# Designing a nanobody against PGAM5

Our target is the mitochondrial serine/threonine-protein phosphatase PGAM5.

Target sequence: MKNDNRSPEFLLNAKKYDKASDAEKKKMDEEVKATATRHIILIRHGQYVMDSEKKNLTPLGREQAALVGKRLADSGLKFDGLVMSTMARATETAEIILERMPELKRISCSLLEEGPPYPPVPAVDHWKPPHSEFFSESARIESAFRRHIHRAPPSQKEDSHEIIVCHANVIRYFVCRYVPTSWLIC

Starting nanobody, numbered sequentially along the chain: QVKLQQSGGGLVQPGGSLRLSCAASESISNVRSTGWYRQAPGNQRELVATIGKYGTINYADSVKGRFTISRDNAKNTVYLQMNNLEPGDTAVYYCNLSLRRGYTTYDNYWGQGTQVTVSS

Predicted structure:
Amino acid sequence: MKNDNRSPEFLLNAKKYDKASDAEKKKMDEEVKATATRHIILIRHGQYVMDSEKKNLTPLGREQAALVGKRLADSGLKFDGLVMSTMARATETAEIILERMPELKRISCSLLEEGPPYPPVPAVDHWKPPHSEFFSESARIESAFRRHIHRAPPSQKEDSHEIIVCHANVIRYFVCRYVPTSWLIC
Amino acid sequence: QVKLQQSGGGLVQPGGSLRLSCAASESISNVRSTGWYRQAPGNQRELVATIGKYGTINYADSVKGRFTISRDNAKNTVYLQMNNLEPGDTAVYYCNLSLRRGYTTYDNYWGQGTQVTVSS
């Protein structure tokens, strides 16, 4: 299934396109066509302390992050960037990973923060947030998807490998959004 | 402002050893990274060795196995032990301390530099 989320650079001027001849339309279509692939590596943060104010990683969580960082550094892949959620546990996970790749470009993004895009199935009796929360959180996580999970812009001429460090619900949302089949449990 | 006081360096014959030290005016245990860079005339400053906040050590390929970085958090000091020195190691060596300012932004502080010359 093809991801139809396009980069911001990819958008055509609709008014100019509607007035163009068939030959001009074909040329405009070729000019915005992606010629490279973005390989997105989604990483869930390490184990964290749930009942502390900061919710930082546990010692085991830091070990998990270090092992992931080592595997990425030893993979032989050349990474082009890392995006991290602003939540402490994701930021700490990303920082540990980045110590093995100190020159890797990094970006922090609050749209990647954890949240509930859907009511749980089955329902969880002790957790009943208002439905408006699911609506607003799904909109935020969809915005994160559109910003980060898109086809390469036409200006990108070589394949890229990009890392995103975030959370379970965000990753589930991205995977289900990317592969939109109703038989998957999302 | 963070101040970095370097010591060590000098003239040494090929195969010799030197130890560089860099004392910081504040704690180095929570900084993003600390370490050593070098610059030969006509070249850009290049990484030699660093230690990150979580203990990850990075070395330039050209110095692996010959140089050893270490730190003493109680003394706020980072060290570079340089063994089996080669003429290509001749450069001005700078210690560096990188402090996190934001999620992705950092301030870099540099020592005054010290000359290391490897010559027969």
């Amino acid at each position: 299934m093809k991801n139809d989320n396009r980069s911001p650079e990819f958008l055509l001027n609709a008014k100019k396109y509607d007035k163009a001849s068939d030959a001009e339309k074909k040329k405009m279509d070729e000019e915005v066509k992606a010629t490279a692939t973005r390989h997105i590596i989604l990483i869930r943060h390490g184990q964290y302390v749930m009942d502390s104010e900061k919710k930082n990683l546990t010692p085991l969580g830091r070990e998990q992050a270090a092992l992931v960082g080592k595997r990425l550094a030893d993979s032989g892949l050349k990474f082009d960037g890392l995006v991290m959620s602003t939540m402490a546990r994701a930021t700490e996970t990303a920082e540990i990973i980045l110590e093995r790749m100190p020159e890797l470009k990094r970006i922090s993004c609050s749209l990647l923060e954890e949240g509930p895009p859907y009511p749980p199935v089955p329902a969880v009796d002790h957790w009943k947030p208002p439905h408006s929360e699911f609506f607003s959180e799904s909109a935020r996580i969809e915005s994160a998807f559109r910003r980060h999970i898109h086809r390469a812009p036409p200006s990108q001429k070589e394949d890229s490998h990009e890392i995103i460090v975030c959370h379970a619900n965000v990753i589930r949302y991205f995977v289900c959004r990317y592969v939109p089949t109703s038989w998957l449990i999302c | 402002q963070v101040k970095l006081q370097q010591s060590g360096g000098g003239l040494v014959q090929p195969g010799g050893s030197l130890r560089l030290s860099c004392a910081a005016s504040e704690s180095i245990s929570n900084v993003r990274s600390t370490g050593w860079y070098r610059q030969a005339p006509g070249n850009q400053r290049e990484l030699v060795a660093t230690i990150g906040k979580y203990g990850t050590i990075n070395y330039a390929d050209s110095v692996k196995g010959r140089f050893t970085i270490s730190r003493d958090n109680a003394k706020n000091t980072v060290y570079l032990q340089m063994n089996n020195l080669e003429p290509g190691d001749t450069a001005v060596y700078y210690c560096n301390l990188s402090l996190r300012r934001g999620y992705t932004t950092y301030d870099n502080y540099w020592g005054q530099g010290t000359q290391v010359t490897v010559s027969s």

Every structure and outcome we discuss is computed, and none is measured in an experiment.

## 1. N58->D

We begin in the binder's CDR2, where N58 hydrogen-bonds to the backbone of target E99 and rests against P102. It seems from the prediction that N58->D binds more weakly than the starting design. The mutant has no reliable pose, so we can only infer that a negative charge is unwelcome so near E99. We keep N58.

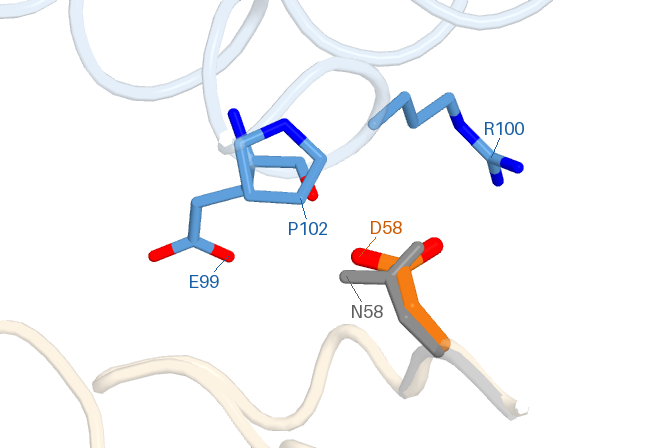
N58->D laid onto the earlier pose near target E99, R100 and P102, with the old side chain gray, the new one orange and target residues blue. Dashes in these pictures mark polar contacts in a single prediction; some don't hold up in repeat predictions, and the text doesn't count them.

## 2. Y103->L

In CDR3, Y103 lies against target T86 and S108. When we assess Y103->L, its predicted binding is stronger than that of the best design so far. Leucine touches the same two residues, so the contacts alone don't explain the gain; perhaps a smaller, nonaromatic side chain fits more comfortably. We carry L103 forward.

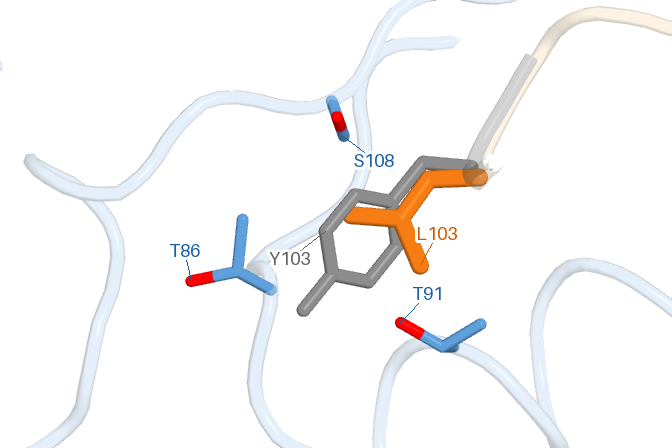
Y103->L with target T86, T91 and S108.

## 3. T56->F

T56, in CDR2, touches target E99 and R100 and hydrogen-bonds to E99 through both backbone and side chain. We classify T56->F as affinity-neutral in the prediction. Phenylalanine gives up the side-chain bond but keeps the rest, and its larger surface may make up the difference. T56 stays.

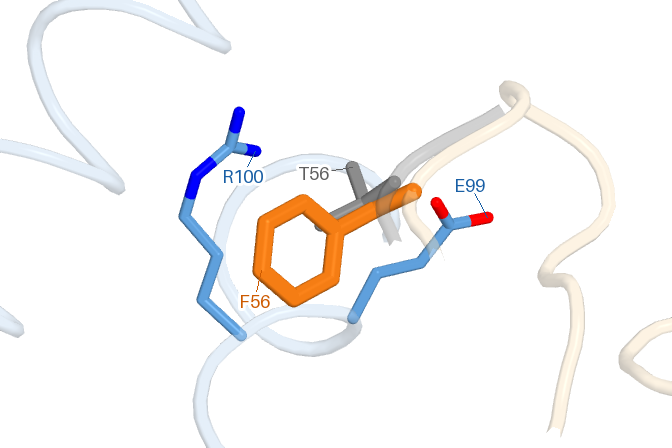
T56->F with target E99 and R100.

## 4. T104->N

Back in CDR3, T104 sits along the target strand formed by R106, I107 and S108. The T104->N mutant appears, in the model, to bind more strongly than the best design so far.

Asparagine leaves R106 but hydrogen-bonds to the backbone of S108. The binder's R100 also gains a bond to S108, while its Y54 loses touch with target R62. An amide can pair with exposed backbone groups on a strand, which probably helps here. We adopt N104.

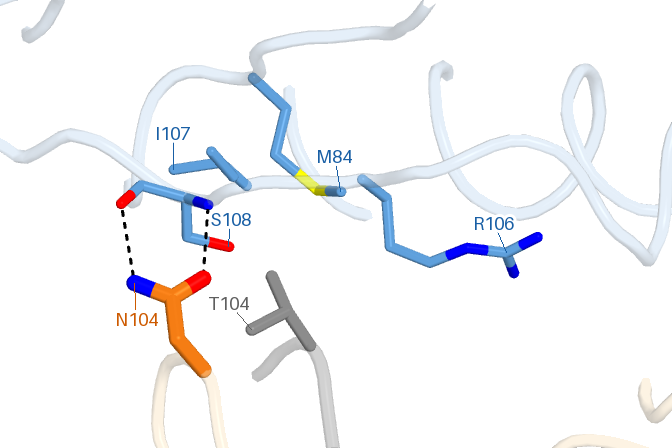
T104->N with target M84, R106, I107 and S108.

## 5. T56->A

Now take T56->A, again at the threonine that bonds to target E99 and touches R100. Here the computed binding is weaker than that of the best design so far.

Alanine keeps the backbone bond and both neighbors, but loses the side-chain bond, and binder Y54 loses its bond to target E95. New contacts from binder T50 to target P102, and from L103 to S108, evidently don't compensate. Since phenylalanine is tolerated, this position may need either a hydroxyl or enough bulk to replace it. We keep threonine.

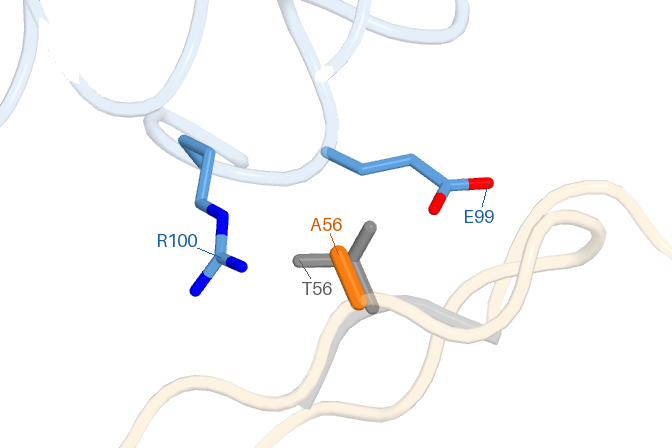
T56->A with target E99 and R100.

## 6. N58->F

At this stage N58 touches target R100 and P102 and still bonds to the backbone of E99. The predicted class for N58->F is affinity-neutral. The ring retains only the P102 contact, where nonpolar packing may offset the lost bond. That suggests aspartate's trouble is its charge more than the missing amide. N58 remains.

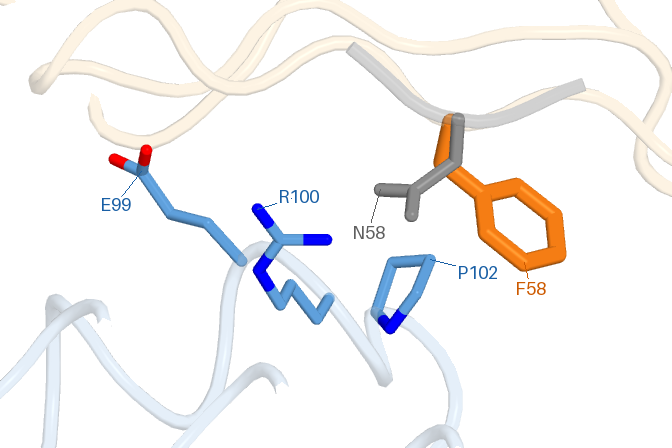
N58->F with target E99, R100 and P102.

## 7. Y54->S

Y54, in CDR2, lies across E92, E95, I96 and E99 on a target helix. It hydrogen-bonds to E95 and, through its backbone, to E99. It seems that Y54->S binds far more weakly than the best design so far, according to the prediction. The model cannot place this mutant with confidence. Serine has a hydroxyl, but presumably lacks the reach and surface of tyrosine, which we retain.

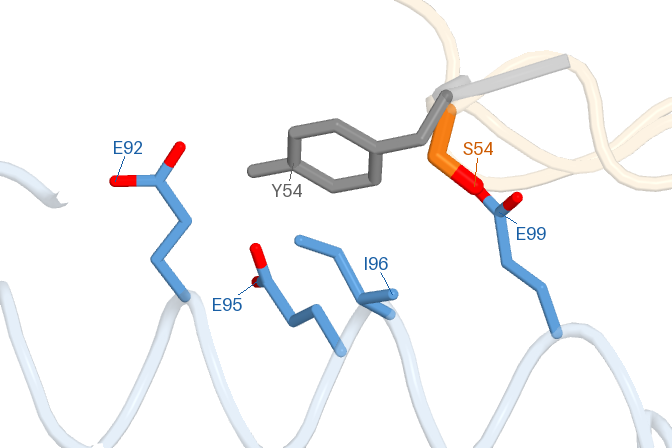
Y54->S laid onto the earlier pose, with target E92, E95, I96 and E99.

## 8. N104->I

Our N104 touches target I107 and S108 and bonds to the S108 backbone. For N104->I, the modelled binding is weaker than that of the best design so far.

Isoleucine spreads further, reaching M84 and R106 too, and binder Y54 regains target R62. But the hydrogen bonds from binder positions 104 and 100 to S108 disappear, as does the contact of binder Y106 with target R106. Polar pairing seems to matter more here than nonpolar surface. We keep N104.

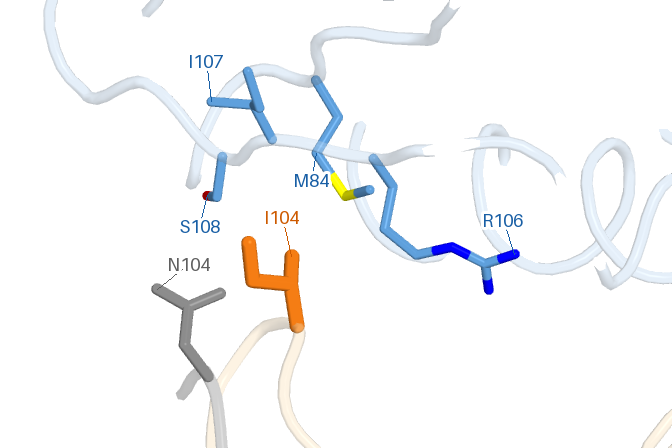
N104->I, with the old binder laid onto the new pose, near target M84, R106, I107 and S108.

## 9. R32->E

In CDR1, R32 sits close to another positive charge, target R106. The substitution R32->E reverses the binder's charge there, and we classify it as affinity-reducing by prediction.

The pose shifts, and the glutamate ends up beside target E95, trading one like-charge pairing for another. Binder Y37 and L47 pick up contacts around target E99 and P102, but K53 loses its bond to E99, and Y54 loses both its bond to E95 and its contact with I96. That disturbance of CDR2 is a likely cause. R32 stays.

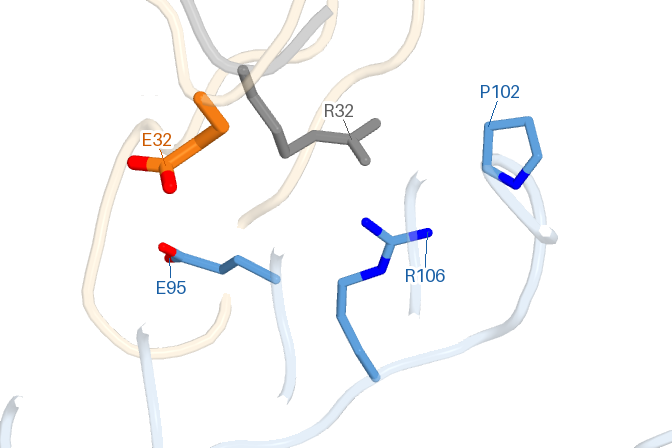
R32->E with target E95, P102 and R106.

## 10. R100->W

The binder's R100, in CDR3, forms a salt bridge with target E95 and a hydrogen bond with S108. The R100->W mutant seems to bind more strongly than the best design so far, as modelled.

Both polar links go, the pose shifts, and tryptophan settles against target R106. Binder L103 leaves T86 and S108 to touch R106 and bond to it through its backbone, and N104 now bonds to the R106 backbone. Binder R32 escapes its like-charge neighbor and bonds to the backbone of target P102. An aromatic ring is a good partner for arginine, though the gain may belong to the whole rearrangement. We carry W100 forward.

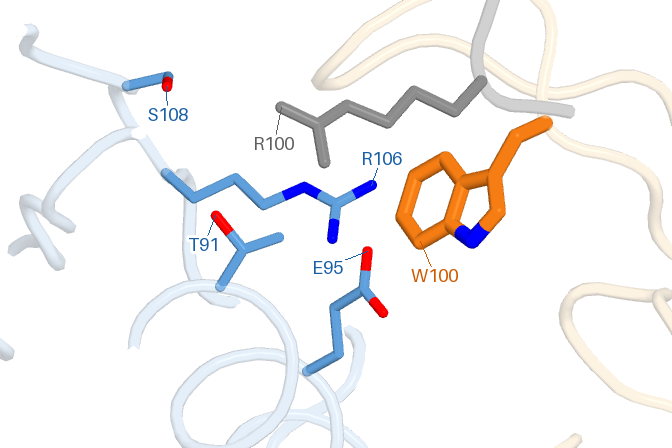
Binder R100->W with target T91, E95, R106 and S108.

## 11. Y54->F

Y54 still covers the target helix and bonds to E95, and Y54->F removes just its hydroxyl. This time the predicted binding is far weaker than that of the best design so far.

The ring keeps its helix contacts and the backbone bond to E99 survives, but the bond to E95 is gone. CDR3 also slips, with L103 moving from target R106 and I107 to M84 and S108. We infer that the hydroxyl helps hold the whole arrangement, and we keep tyrosine.

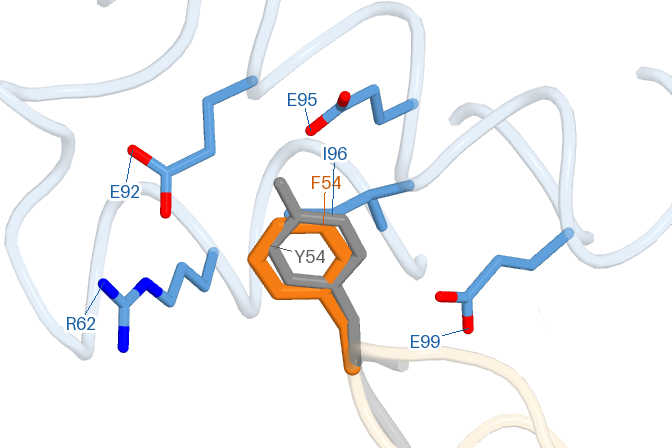
Y54->F with target R62, E92, E95, I96 and E99.

## 12. G52->K

G52, in CDR2, only grazes target E99. Our predicted classification for G52->K is strongly affinity-reducing, and no dependable pose emerges. Although lysine could in principle pair with E99, there may be no room for it, or the loop may need glycine's flexibility. G52 stays.

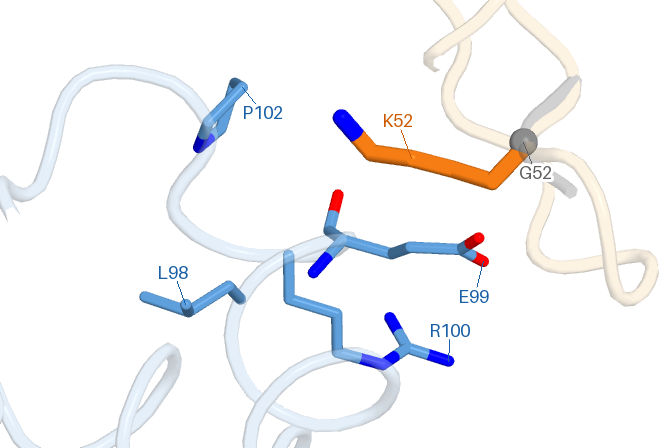
G52->K laid onto the earlier pose, with target L98, E99, R100 and P102.

## 13. N104->I

With W100 in place, N104 touches target K105 and R106 and bonds to the R106 backbone. In this setting, it seems from the model that N104->I binds far more weakly than the best design so far.

Isoleucine cannot make that bond and lies against I107 and S108 instead, while binder L103 slides from R106 and I107 back to T86 and S108. The amide probably fixes where CDR3 sits along the strand, so we retain it.

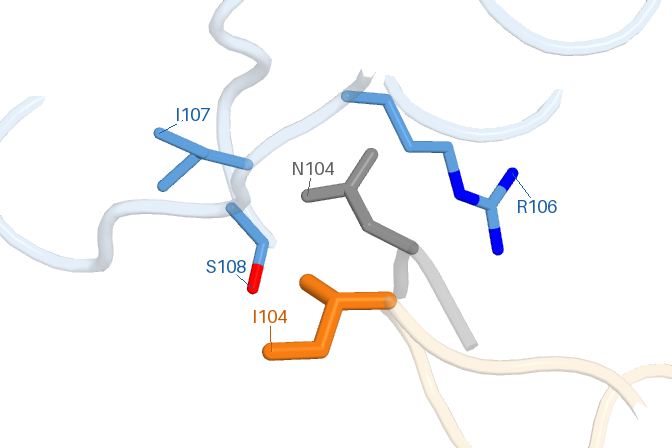
N104->I, with the old binder laid onto the new pose, near target R106, I107 and S108.

## 14. Y54->G

Next, Y54->G removes the entire side chain that spans the target helix from E92 to E99. We find its computed binding far weaker than that of the best design so far. There is no trustworthy pose to inspect, but losing both ring and hydroxyl, while loosening the loop, would account for it. Y54 remains.

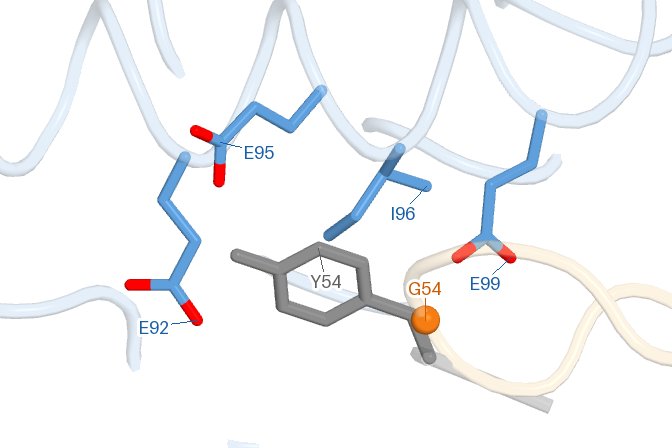
Y54->G laid onto the earlier pose, with target E92, E95, I96 and E99.

## 15. Y54->K

That same tyrosine faces three target glutamates, E92, E95 and E99, and Y54->K offers them a positive charge. This mutant is predicted to be strongly affinity-reducing, and its placement is uncertain. Opposite charge apparently cannot replace a flat ring with a well-positioned hydroxyl. We stay with Y54.

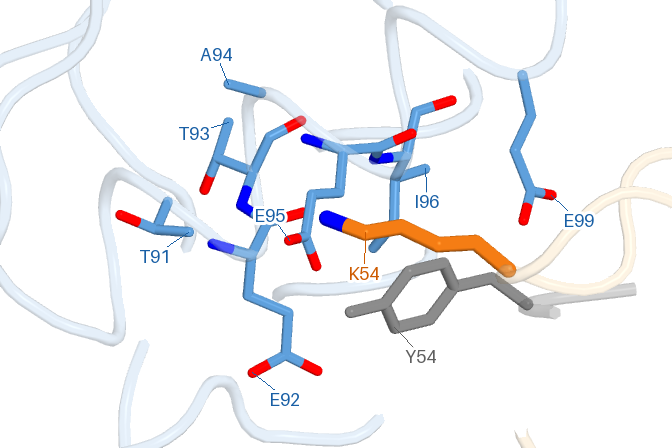
Y54->K laid onto the earlier pose, with target residues including E92, E95, I96 and E99.

## 16. R32->V

The binder's R32 now bonds to the backbone of target P102. It appears from the calculation that R32->V binds far more weakly than the best design so far.

Valine merely brushes target E99 and R106, and the pose shifts. Binder K53 gains a salt bridge with E95, and W100 and N104 reach I107, but L103 loses its hold on R106 and I107. Both replacements for R32 move the binder, which suggests that arginine helps set its orientation. We keep it.

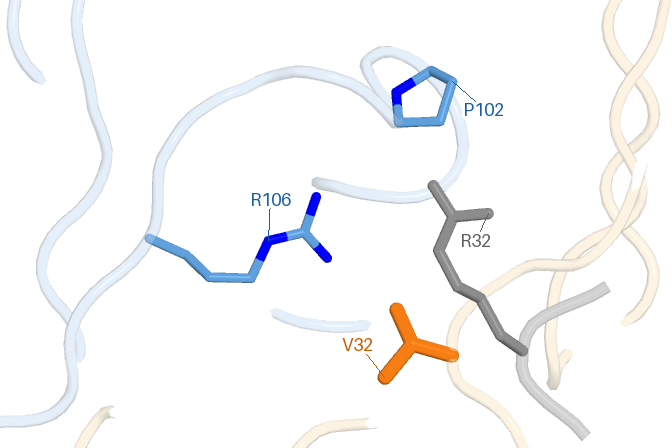
R32->V with target P102 and R106.

## 17. G55->T

G55, in CDR2, makes only glancing contact with target E99. Assessing G55->T, we find predicted binding on par with the best design so far. Threonine likewise hardly meets E99, so it probably has little to add or disturb. We leave G55 in place.

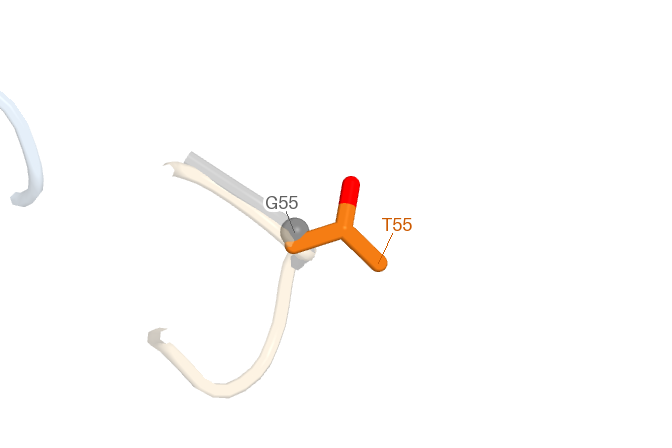
G55->T, with no target residue close enough to be drawn.

## 18. L103->H

L103 rests against target R106 and I107 and bonds to R106 through its backbone. The prediction classes L103->H as strongly affinity-reducing.

Histidine keeps the backbone bond but trades those packing contacts for S108, and binder N104 stops packing against R106. Taken with the earlier tyrosine, this suggests that an aliphatic side chain suits the site better than a polar ring. We keep L103.

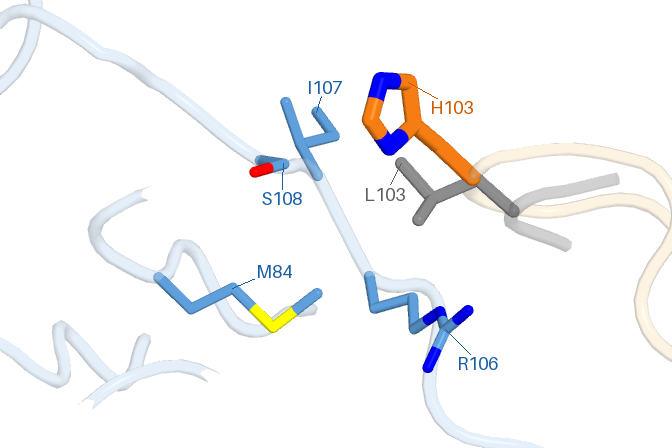
L103->H with target M84, R106, I107 and S108.

## What the predictions favor

The best design overall carries Y103->L, T104->N and R100->W. It is predicted to bind far more strongly than the starting nanobody, with a confidently modelled interface.

Final sequence: QVKLQQSGGGLVQPGGSLRLSCAASESISNVRSTGWYRQAPGNQRELVATIGKYGTINYADSVKGRFTISRDNAKNTVYLQMNNLEPGDTAVYYCNLSLWRGLNTYDNYWGQGTQVTVSS

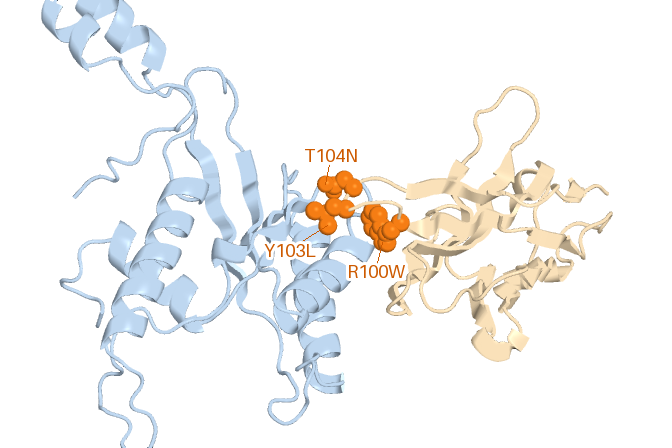
The final complex, with the target pale blue, the binder pale orange and the side chains that differ from the start shown as orange spheres.

So what does PGAM5 want from a binder? On its helix from E92 to E99, the predictions favor tyrosine at binder position 54, supplying both a ring and a hydrogen bond to E95. The backbones of K53, Y54 and T56 bond to target E99. Threonine at 56 and asparagine at 58 serve well, though phenylalanine is tolerated at either. Glycine is favored over lysine at 52, while 55 also accepts threonine.

Around target R106, the predictions favor tryptophan at binder position 100, leucine at 103 and asparagine at 104 to bond with the strand's backbone. Arginine at 32 reaches the backbone of target P102 between these two patches.

They argue against replacing Y54, even with phenylalanine, and against acidic residues at 32 or 58, valine at 32, alanine at 56, polar rings at 103 and isoleucine at 104. On this surface, they favor matched shape and well-placed hydrogen bonds over simply adding opposite charge.